# Side-chain substitutions in a minibinder against a CBS domain-containing protein

The target is a CBS domain-containing protein from a Planctomycetaceae bacterium, or possibly one domain of it.

Target sequence: MGHISDRLGMLTARDVMTPNVIVVREDDSIESAVAALKAHHISGAPVVDAQGKFTGLLSVSDIVDGLTQDNSDRPQVKLSHDHDTTTWPLFDRAKPEHIASGNVSECMTRLIASVNPDAHLVDVARVMCDGHWHRVPVVDEDNALCGMISTLDVLAALVNAADETA

Starting minibinder sequence: QDRRDRRRRRSIRDRLRDLREKLVRFELIFREEMDSDYNYFEAIDEYYDELLKFIRQFLDEELRRN

The predicted pose of the binder on its target:
């Protein structure tokens, strides 16, 4: 039996996750979190509290939404942002004062689809697809972060399964 | 019939590898071209949305196959 579906049925979240993930803290500034995302070439990271327990996710989309929720300093250069690929329009609206006053807990997504390490990969992938999650945390029964699964992790598992059934 | 199934599996593998290469190449460009952070973050989100659509189609096709 060399079907891809049989191979995929044997994989769990623990098998495919990235276990030593870059995290950010709830009380980090947005500026610090953006720098970390850029430095590590990632578009999101899990958020932990002072005890290291998982509390949420921070993504580029969260940062953009948080900056647009500032009702005091809305930029007025909308047409130039539509045509200027070298300018980050929403971060252009980020003033140094705004960045210094904001922290991760104010922007992060708290309502999270998380999975346990023993969840079947196919079920994890469907959760991600149904909820439009680019990343899901792998969290144990003690709310400790075990790792993260990104869409790239799922893709790698699919490629490996296809190669093994050739 | 068996040949058609074998060709279909090869086509799926080729498409998966092509998509993986595009994502890896995009991440390399992102690392090197960080002059417009929002545009690159927005483009990455669009690529991940396309990937999720592909994964859903792939799972539906392979898991519904008997």
């Amino acid at each position: 039996m060399g079907h891809i579906s049989d191979r995929l049925g044997m994989l769990t979240a623990r098998d495919v996750m990235t276990p030593n993930v870059i995290v950010v803290r709830e009380d980090d500034s947005i500026e610090s979190a953006v720098a970390a995302l850029k430095a590590h070439h990632i578009s999101g990271a899990p958020v932990v509290d002072a005890q290291g327990k998982f509390t949420g996710l921070l993504s580029v989309s969260d940062i953009v939404d948080g900056l647009t929720q500032d009702n005091s300093d809305r930029p007025q250069v909308k047409l130039s942002h539509d045509h200027d690929t070298t300018t980050w329009p929403l971060f252009d609206r980020a003033k140094p004062e705004h960045i210094a006053s904001g922290n991760v807990s104010e922007c992060m997504t708290r309502l999270i689809a998380s999975v346990n390490p023993d969840a079947h990969l196919v079920d994890v992938a469907r959760v991600m697809c149904d909820g439009h999650w680019h990343r899901v945390p792998v969290v144990d029964e003690d709310n400790a972060l075990c790792g993260m699964i990104s869409t790239l992790d799922v893709l790698a598992a699919l490629v490996n399964a296809a190669d093994e059934t050739a | 019939q068996d040949r058609r199934d074998r060709r279909r599996r090869r086509s799926i593998r080729d498409r998966l590898r092509d998509l993986r290469e595009k994502l890896v190449r995009f991440e390399l460009i992102f690392r090197e071209e960080m002059d417009s952070d929002y545009n690159y973050f927005e483009a990455i989100d669009e690529y991940y949305d396309e990937l999720l659509k592909f994964i859903r189609q792939f799972l539906d096709e392979e898991l519904r196959r008997n």

All structures and effects on binding are computed rather than measured, so they may be mistaken.

1. The first variant combines Arg13→Val in the binder's first helix with Ile55→Arg in its second. The predicted call is reduced binding. Neither this variant nor the starting design can be placed reliably on the target, so no contacts explain the decline. The starting design remains the incumbent, the best design so far and the one on which the next variant is built.

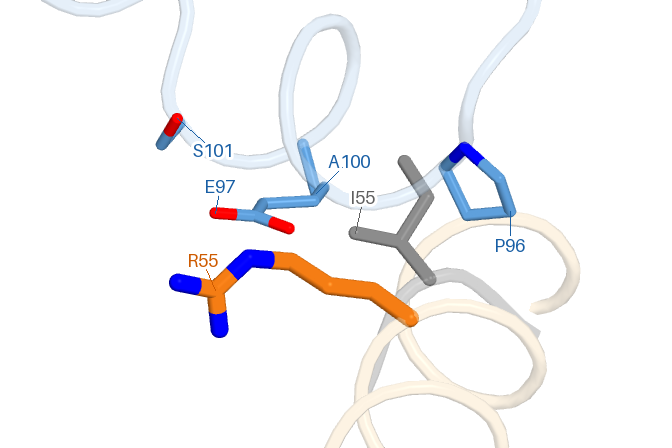
Ile55→Arg near target Pro96 and Glu97, with the old binder laid onto the new pose, the old side chain gray, the new one orange and target residues blue. Here and below, any dashes link polar atoms that lie close in one sampled model; the description keeps to bonds found in a majority of the models.

2. The combination of Arg13→Ala, Tyr38→Ile and Arg65→Val, compared with the incumbent, is predicted to leave affinity about the same. These substitutions lie in the first helix, the second helix and the terminal loop, respectively. The binding arrangement stays uncertain, and none is kept.

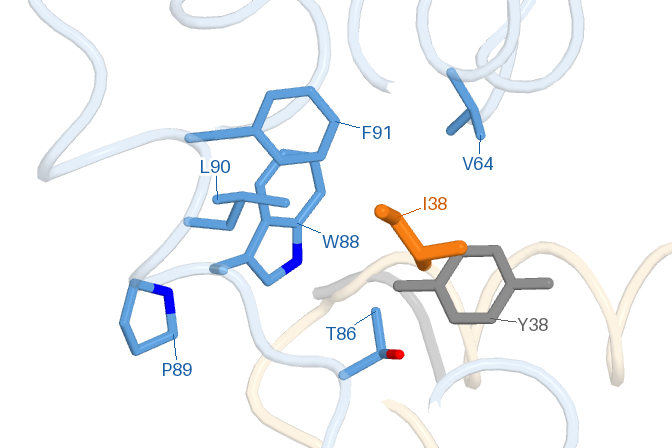
Tyr38→Ile with target Trp88, Pro89, Leu90 and Phe91.

3. Under Tyr38→Trp, Tyr48→Asn, Leu51→Thr and Leu52→Ile, the interface is expected to become neither stronger nor weaker. The second helix gains a larger ring at 38 and smaller, polar side chains at 48 and 51, but still has no dependable contacts to interpret. The starting design stays.

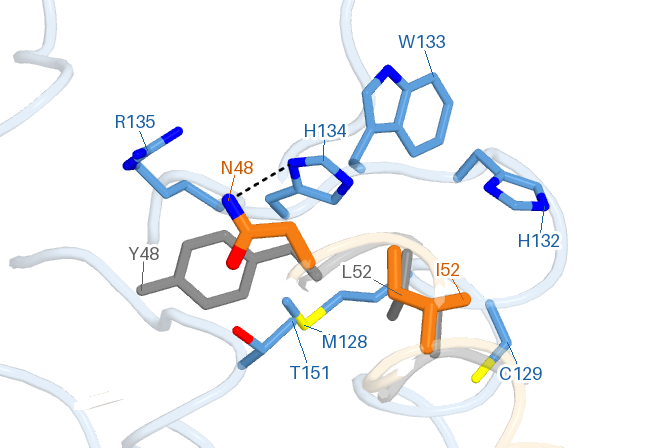
Leu52→Ile and Tyr48→Asn with target Met128, Cys129, His134 and Thr151.

4. The variant carrying Ser36→Phe, Asp49→Asn and Arg56→Gln is modelled to associate about as readily as the incumbent. It adds an aromatic ring to the loop between the helices and removes two charges from the second helix. Its position on the target remains unresolved, and it is set aside.

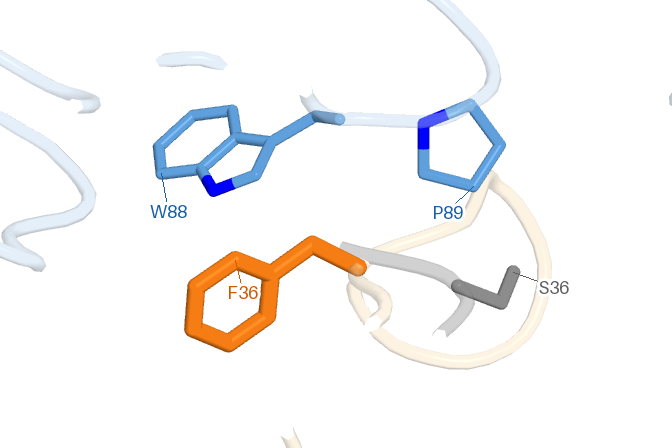
Ser36→Phe near target Trp88 and Pro89, with the old binder laid onto the new pose.

5. Next come Tyr38→Trp and Tyr48→Ser, both in the second helix. The prediction is enhanced binding. A credible complex now appears, with binder Trp38 against target Leu90 and binder Ser48 against target His134. The larger ring may bury more nonpolar surface, while serine may relieve crowding. Neither can be credited alone, and Trp38 brings no gain in the different company of variant 3. This pair defines the new incumbent.

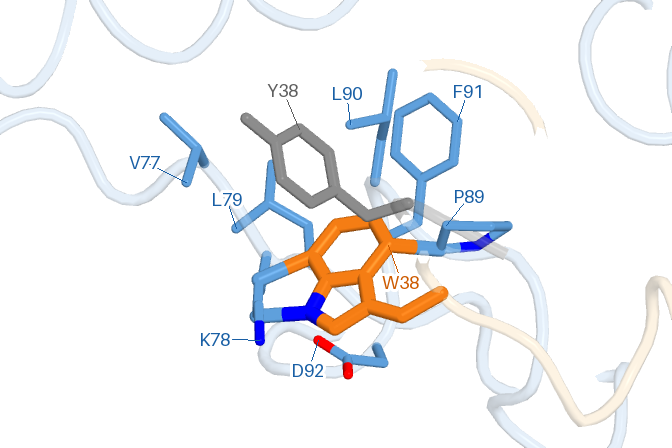
Tyr38→Trp near target Pro89, Leu90 and Phe91, with the old binder superimposed on the new pose.

6. Ser48→Glu, compared with the incumbent, is predicted to preserve affinity. Serine simply rests against target His134, whereas glutamate adds a hydrogen bond to it and a salt bridge to target Arg135. The cost of stripping water from a carboxylate may offset these interactions, which is why extra contacts need not mean a better design. Ser48 stays.

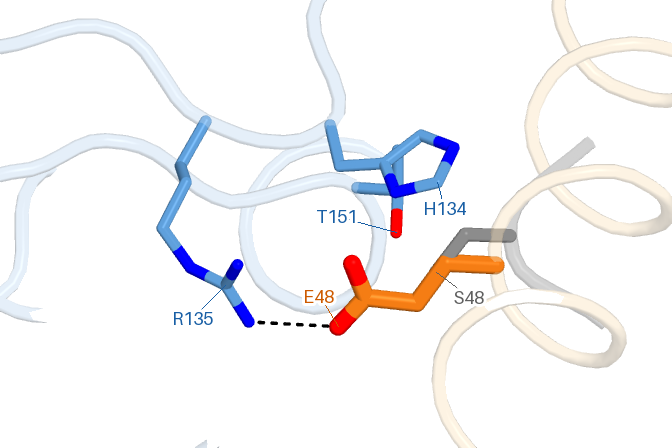
Ser48→Glu with target His134, Arg135 and Thr151.

7. With Leu16→Ile in the first helix, the computed interface is about as strong as before. Leucine touches target Leu155 and Leu158, while isoleucine, which branches closer to the backbone, meets target Val159. The binder also shifts, losing its Arg13 hydrogen bond to the backbone of target Ala162 and its Arg17 salt bridge to target Asp163. The exchange appears to balance out and is not adopted.

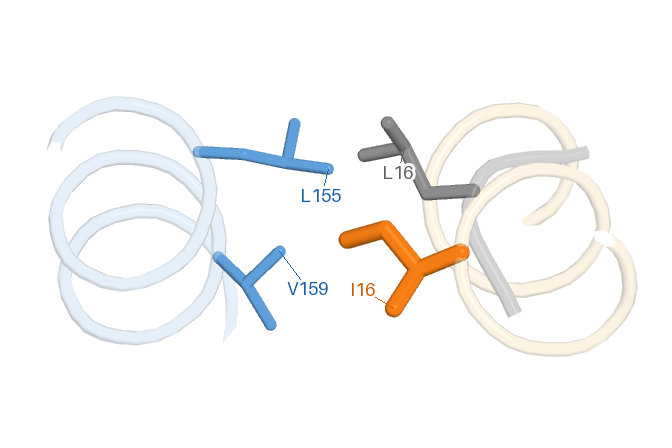
Leu16→Ile beside target Leu155 and Val159, with the old binder laid onto the new pose.

8. The Ser48→Glu, Leu51→Phe variant is predicted to associate as readily as the incumbent. Glu48 again engages target His134 and Arg135. Binder position 51 keeps target Leu155 but trades Thr151 for Leu152. Elsewhere, binder Asp45 and Leu63 lose touch with target His134 and Leu8, respectively, which may cancel any benefit. The incumbent is unchanged.

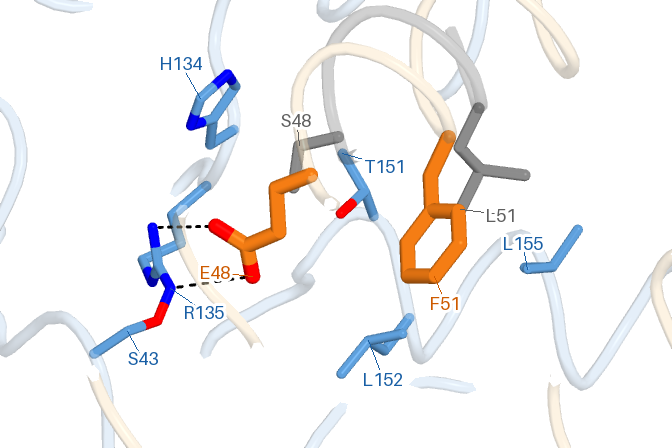
Ser48→Glu and Leu51→Phe with target His134, Arg135, Leu152 and Leu155.

9. For Leu51→Ile with Leu52→Thr, the predicted call is reduced binding. In the incumbent, Leu51 lies against target Thr151 and Leu155, and Leu52 nestles among target Met128, Cys129, His132 and Thr151. The variant has no reliable placement. Both replacements are β-branched and less suited to a helix than leucine, and threonine is also smaller and polar, so either could disturb this packing. Both are dropped.

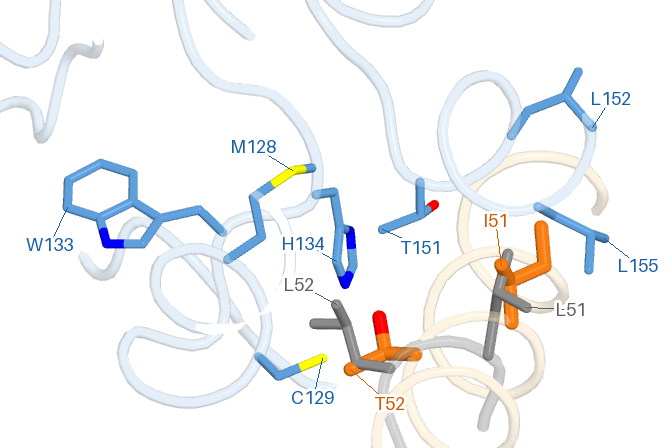
Leu52→Thr and Leu51→Ile with target Met128, Cys129, Thr151 and Leu155.

10. Together, Arg13→Asn, Trp38→Gln, Leu52→Gln and Leu59→Glu are predicted to reduce affinity greatly relative to the incumbent. Beforehand, Arg13 hydrogen-bonds to the backbone of target Ala162, Trp38 meets target Leu90, Leu52 sits by target Met128, and Leu59 leans on target Ala125 and Arg126. Afterwards, no convincing complex forms. Making three hydrophobic contact residues polar is a plausible cause, though their shares cannot be separated. None is retained.

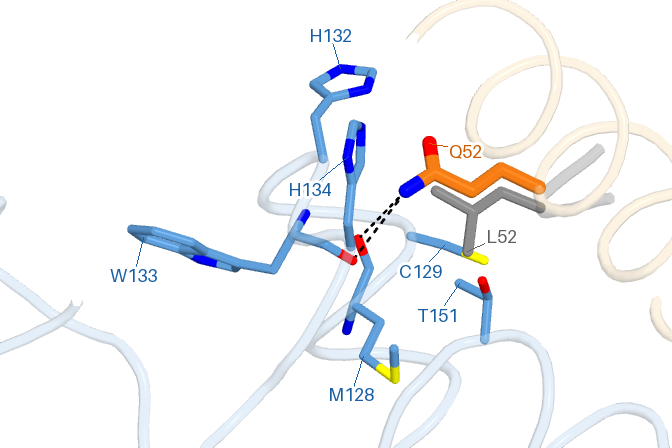
Leu52→Gln with target Met128, Cys129, His132 and Thr151.

11. Under Arg20→Tyr, Val24→Thr and Ser48→Glu, the interface is expected to hold its strength. In the first helix, Tyr20 keeps arginine's contacts with target Leu155, Ala156 and Val159 and adds Leu152. Thr24 grazes that same leucine, where valine has no lasting contact, and Glu48 pairs with target Arg135. Arginine's long hydrocarbon stem may already cover this nonpolar patch adequately. The incumbent stands.

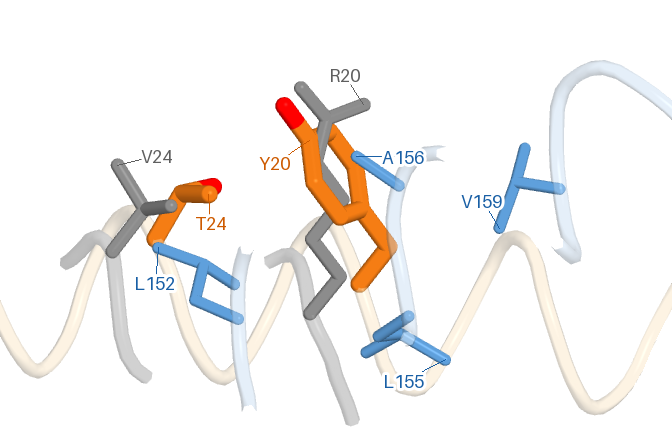
Arg20→Tyr and Val24→Thr with target Leu152, Leu155, Ala156 and Val159.

12. The variant with Arg9→Lys, Phe41→Glu, Ile55→Glu and Leu63→Tyr is modelled to associate far less readily than the incumbent. Of the original residues, Arg9 only brushes target Gly2, but Phe41 contacts target Ile42, Ser43 and Val60, Ile55 contacts target Cys129, Val154 and Leu158, and Leu63 contacts target Ser5, Leu8 and Val122. Carboxylates at 41 and 55 would face largely nonpolar surfaces, which may explain why the variant loses its defined placement. It is discarded.

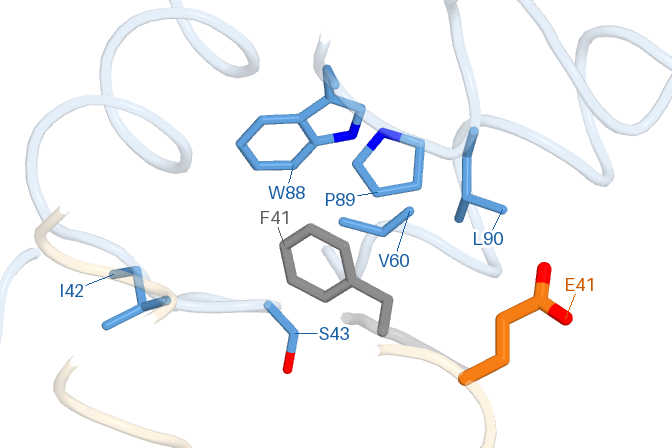
Phe41→Glu near target Ile42, Ser43 and Val60, with the variant laid onto the earlier design's pose.

13. Now consider Arg9→Glu, Arg31→Lys, Asp45→Ser and Phe58→Ala. The prediction is sharply reduced binding. In the incumbent, Arg9 skims target Gly2, Arg31 meets target His41, Asp45 meets target His134, and Phe58 sits among target Ile4, Leu8 and Leu158. The variant cannot be positioned with confidence. Alanine would leave a gap in that hydrophobic cluster, making position 58 a reasonable but unproven suspect. Nothing carries forward.

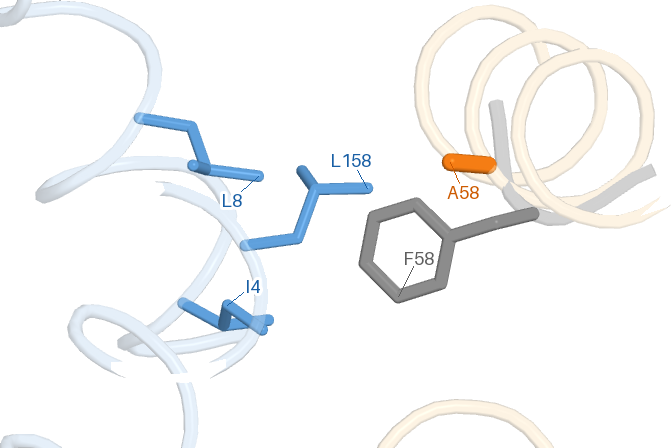
Phe58→Ala among target Ile4, Leu8 and Leu158, with the variant superimposed on the earlier design's pose.

14. The set Phe41→Arg, Ser48→Glu, Leu51→Phe and Ile55→Leu, compared with the incumbent, is predicted to enhance affinity. The binder shifts, and its position 41 leaves target Ile42, Ser43 and Val60 for Trp88, whose aromatic ring can suit arginine. Glu48 hydrogen-bonds to target His134 and Thr151. Phe51 adds target Val154 and Leu158 to leucine's contacts, while Leu55 keeps target Cys129 and Val154 and exchanges Leu158 for Ala125. Since Glu48 and Phe51 are neutral together in variant 8, the gain probably needs Arg41, Leu55 or both, perhaps in concert with that pair. All four enter the incumbent.

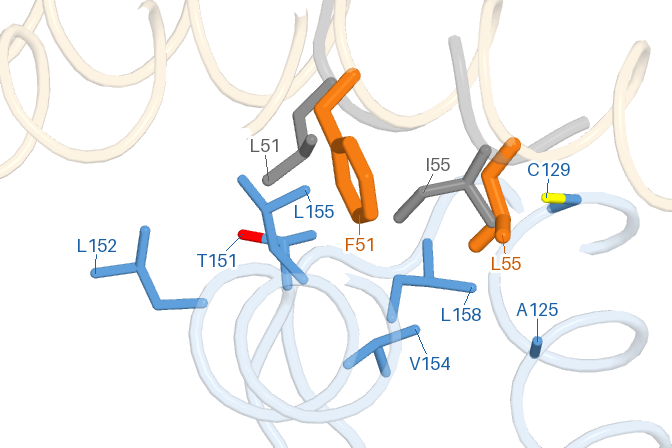
Ile55→Leu and Leu51→Phe with target Ala125, Cys129, Val154, Leu155 and Leu158.

15. Under Leu16→Ile and Phe26→Leu, both in the first helix, the interface is expected to become stronger. Where Leu16 reaches only target Leu158, Ile16 also reaches target Val159 and Ala162, and binder Arg13 gains hydrogen bonds to target Thr165. Position 26 makes no persistent target contact with either side chain. Isoleucine is neutral in variant 7, so the shifted arrangement may suit it better, or Leu26 may help indirectly. Both are kept.

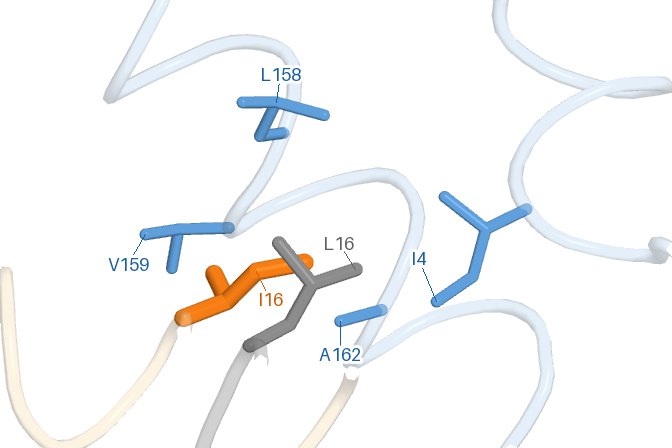
Leu16→Ile with target Ile4, Leu158, Val159 and Ala162.

16. The Arg13→Val, Glu42→Tyr variant is computed to associate about as readily as the incumbent. Valine gives up arginine's hydrogen bonds to target Ala162 and Thr165 and simply rests on Ala162, suggesting that those bonds add little net strength. In the second helix, position 42 only skims the target near Thr85, before and after. Neither substitution is adopted.

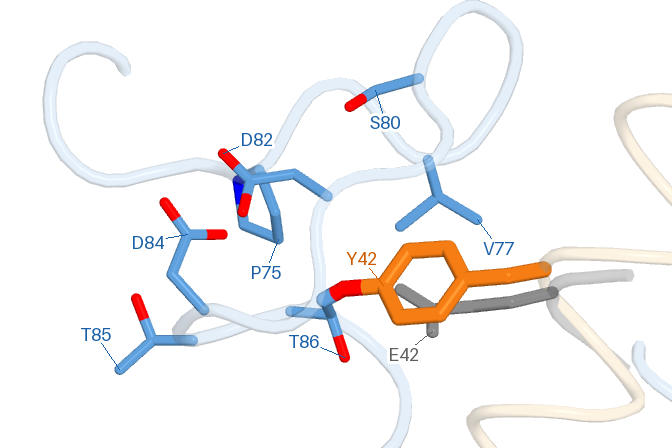
Glu42→Tyr with target Asp82, Asp84, Thr85 and Thr86.

17. Here Arg9→Glu is tried alone, and the predicted call is enhanced binding. At this first-helix position, arginine touches only target His3. Glutamate fits against target Gly2, His3 and Ile4 and hydrogen-bonds to the backbone of the latter two. These begin a helix, where unpaired backbone NH groups welcome a carboxylate, so helix capping is a likely explanation. The result also suggests that the trouble in variant 13 lies with its other substitutions, although the background differs. Glu9 joins the incumbent.

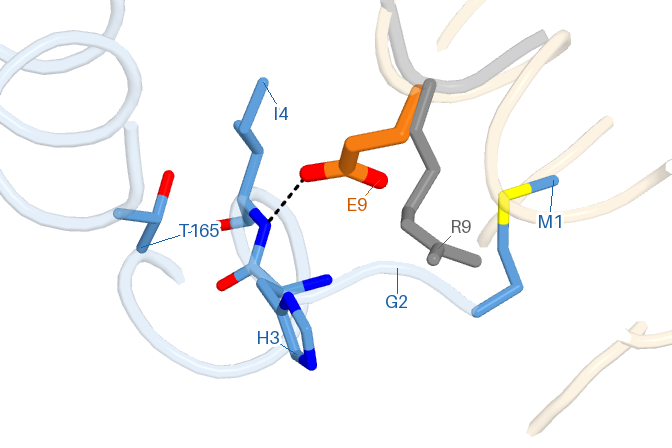
Arg9→Glu with target Met1, Gly2, His3 and Ile4.

18. Relative to the incumbent, Ile12→Phe, Arg56→Gln and Leu63→Phe together are predicted to raise affinity. In the binder's terminal loop, Leu63 touches only target Val122, whereas Phe63 also reaches target Met1, Ser5 and Gly9, and its backbone hydrogen-bonds to target Arg126. Binder position 12 loses contact with target Ile4. Gln56 stays against target Cys129 but gives up a hydrogen bond to its backbone and a salt bridge to target Asp130. The broader packing at 63 may outweigh these losses, but no variant isolates it. All three carry forward.

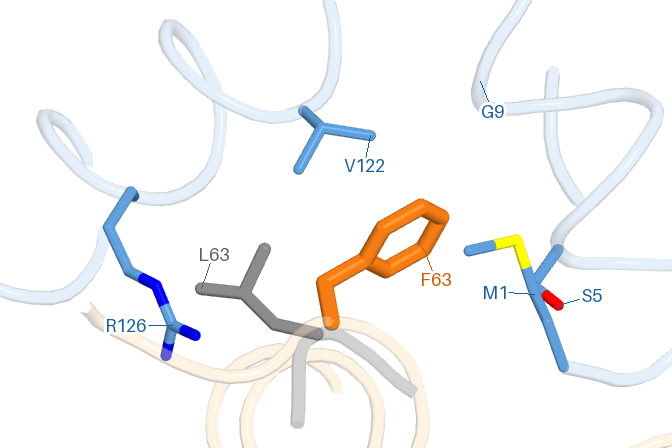
Leu63→Phe with target Met1, Ser5, Gly9, Val122 and Arg126.

19. Under Asp37→Met, Arg41→His, Glu46→Arg and Phe58→Gly, all in the second helix, the modelled interface becomes far weaker. In the incumbent, Asp37 and Arg41 both hydrogen-bond to target His41, Glu46 has no stable target partner, and Phe58 lies among target Ile4, Ser5, Leu8 and Leu158. The variant has no trustworthy placement. Glycine removes the ring and tends to destabilize helices, though lost hydrogen bonds could matter too. The incumbent is retained.

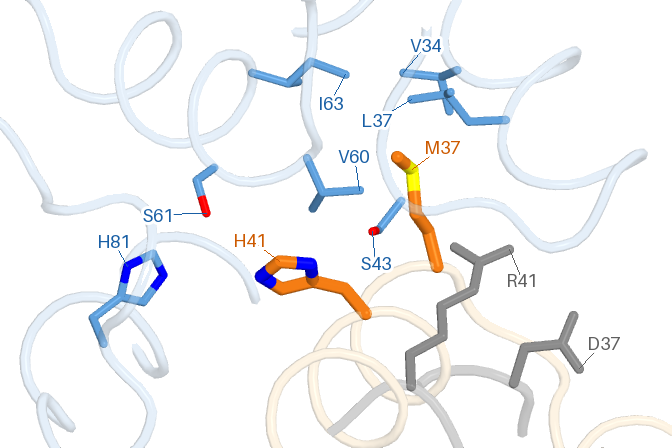
Arg41→His and Asp37→Met with target Leu37, Ser43, Val60 and His81.

The best design overall is variant 18, which is predicted to bind far better than the starting design and has a confidently modelled interface. It carries Arg9→Glu, Ile12→Phe, Leu16→Ile, Phe26→Leu, Tyr38→Trp, Phe41→Arg, Tyr48→Glu, Leu51→Phe, Ile55→Leu, Arg56→Gln and Leu63→Phe.

Final minibinder sequence: QDRRDRRRERSFRDRIRDLREKLVRLELIFREEMDSDWNYREAIDEYEDEFLKFLQQFLDEEFRRN

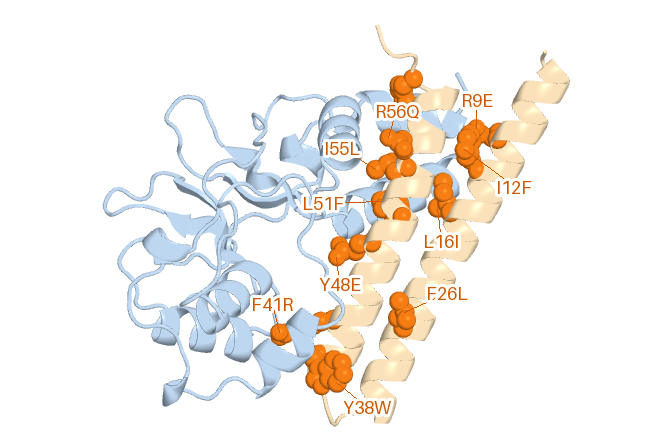
The whole final complex, with the target pale blue, the binder pale orange and side chains that differ from the start as orange spheres.

The predictions favor a binder with a continuous hydrophobic face on its second helix. Phenylalanine at 51 and leucines at 52, 55 and 59 cover the target helices bearing Ala125, Met128, Cys129, Thr151, Val154 and Leu155. A large nonpolar ring at 58 fills the space among target Ile4, Leu8 and Leu158. Binder Ile16 and Phe63 extend this surface toward target Val159 and Val122, respectively, although each earns its place only as part of a combination.

Around that core, the predictions favor polar groups with specific partners. The clearest case is glutamate at binder position 9, facing the backbone of target His3 and Ile4. Binder Glu48 suits target His134, Arg135 and Thr151, but offers no predicted gain alone. Near the start of the second helix, the favored design sets aromatic Trp38 and cationic Arg41 against target Trp88, with binder Asp37 hydrogen-bonded to target His41. Binder positions 13, 20, 24 and 42 appear more tolerant.

The predictions argue against charge at binder position 55, small or polar replacements for the leucines at 52 and 59, and removal of the ring at 58. Each warning comes from variants with several substitutions, but together they favor keeping the hydrophobic face well filled and placing charges at its rim.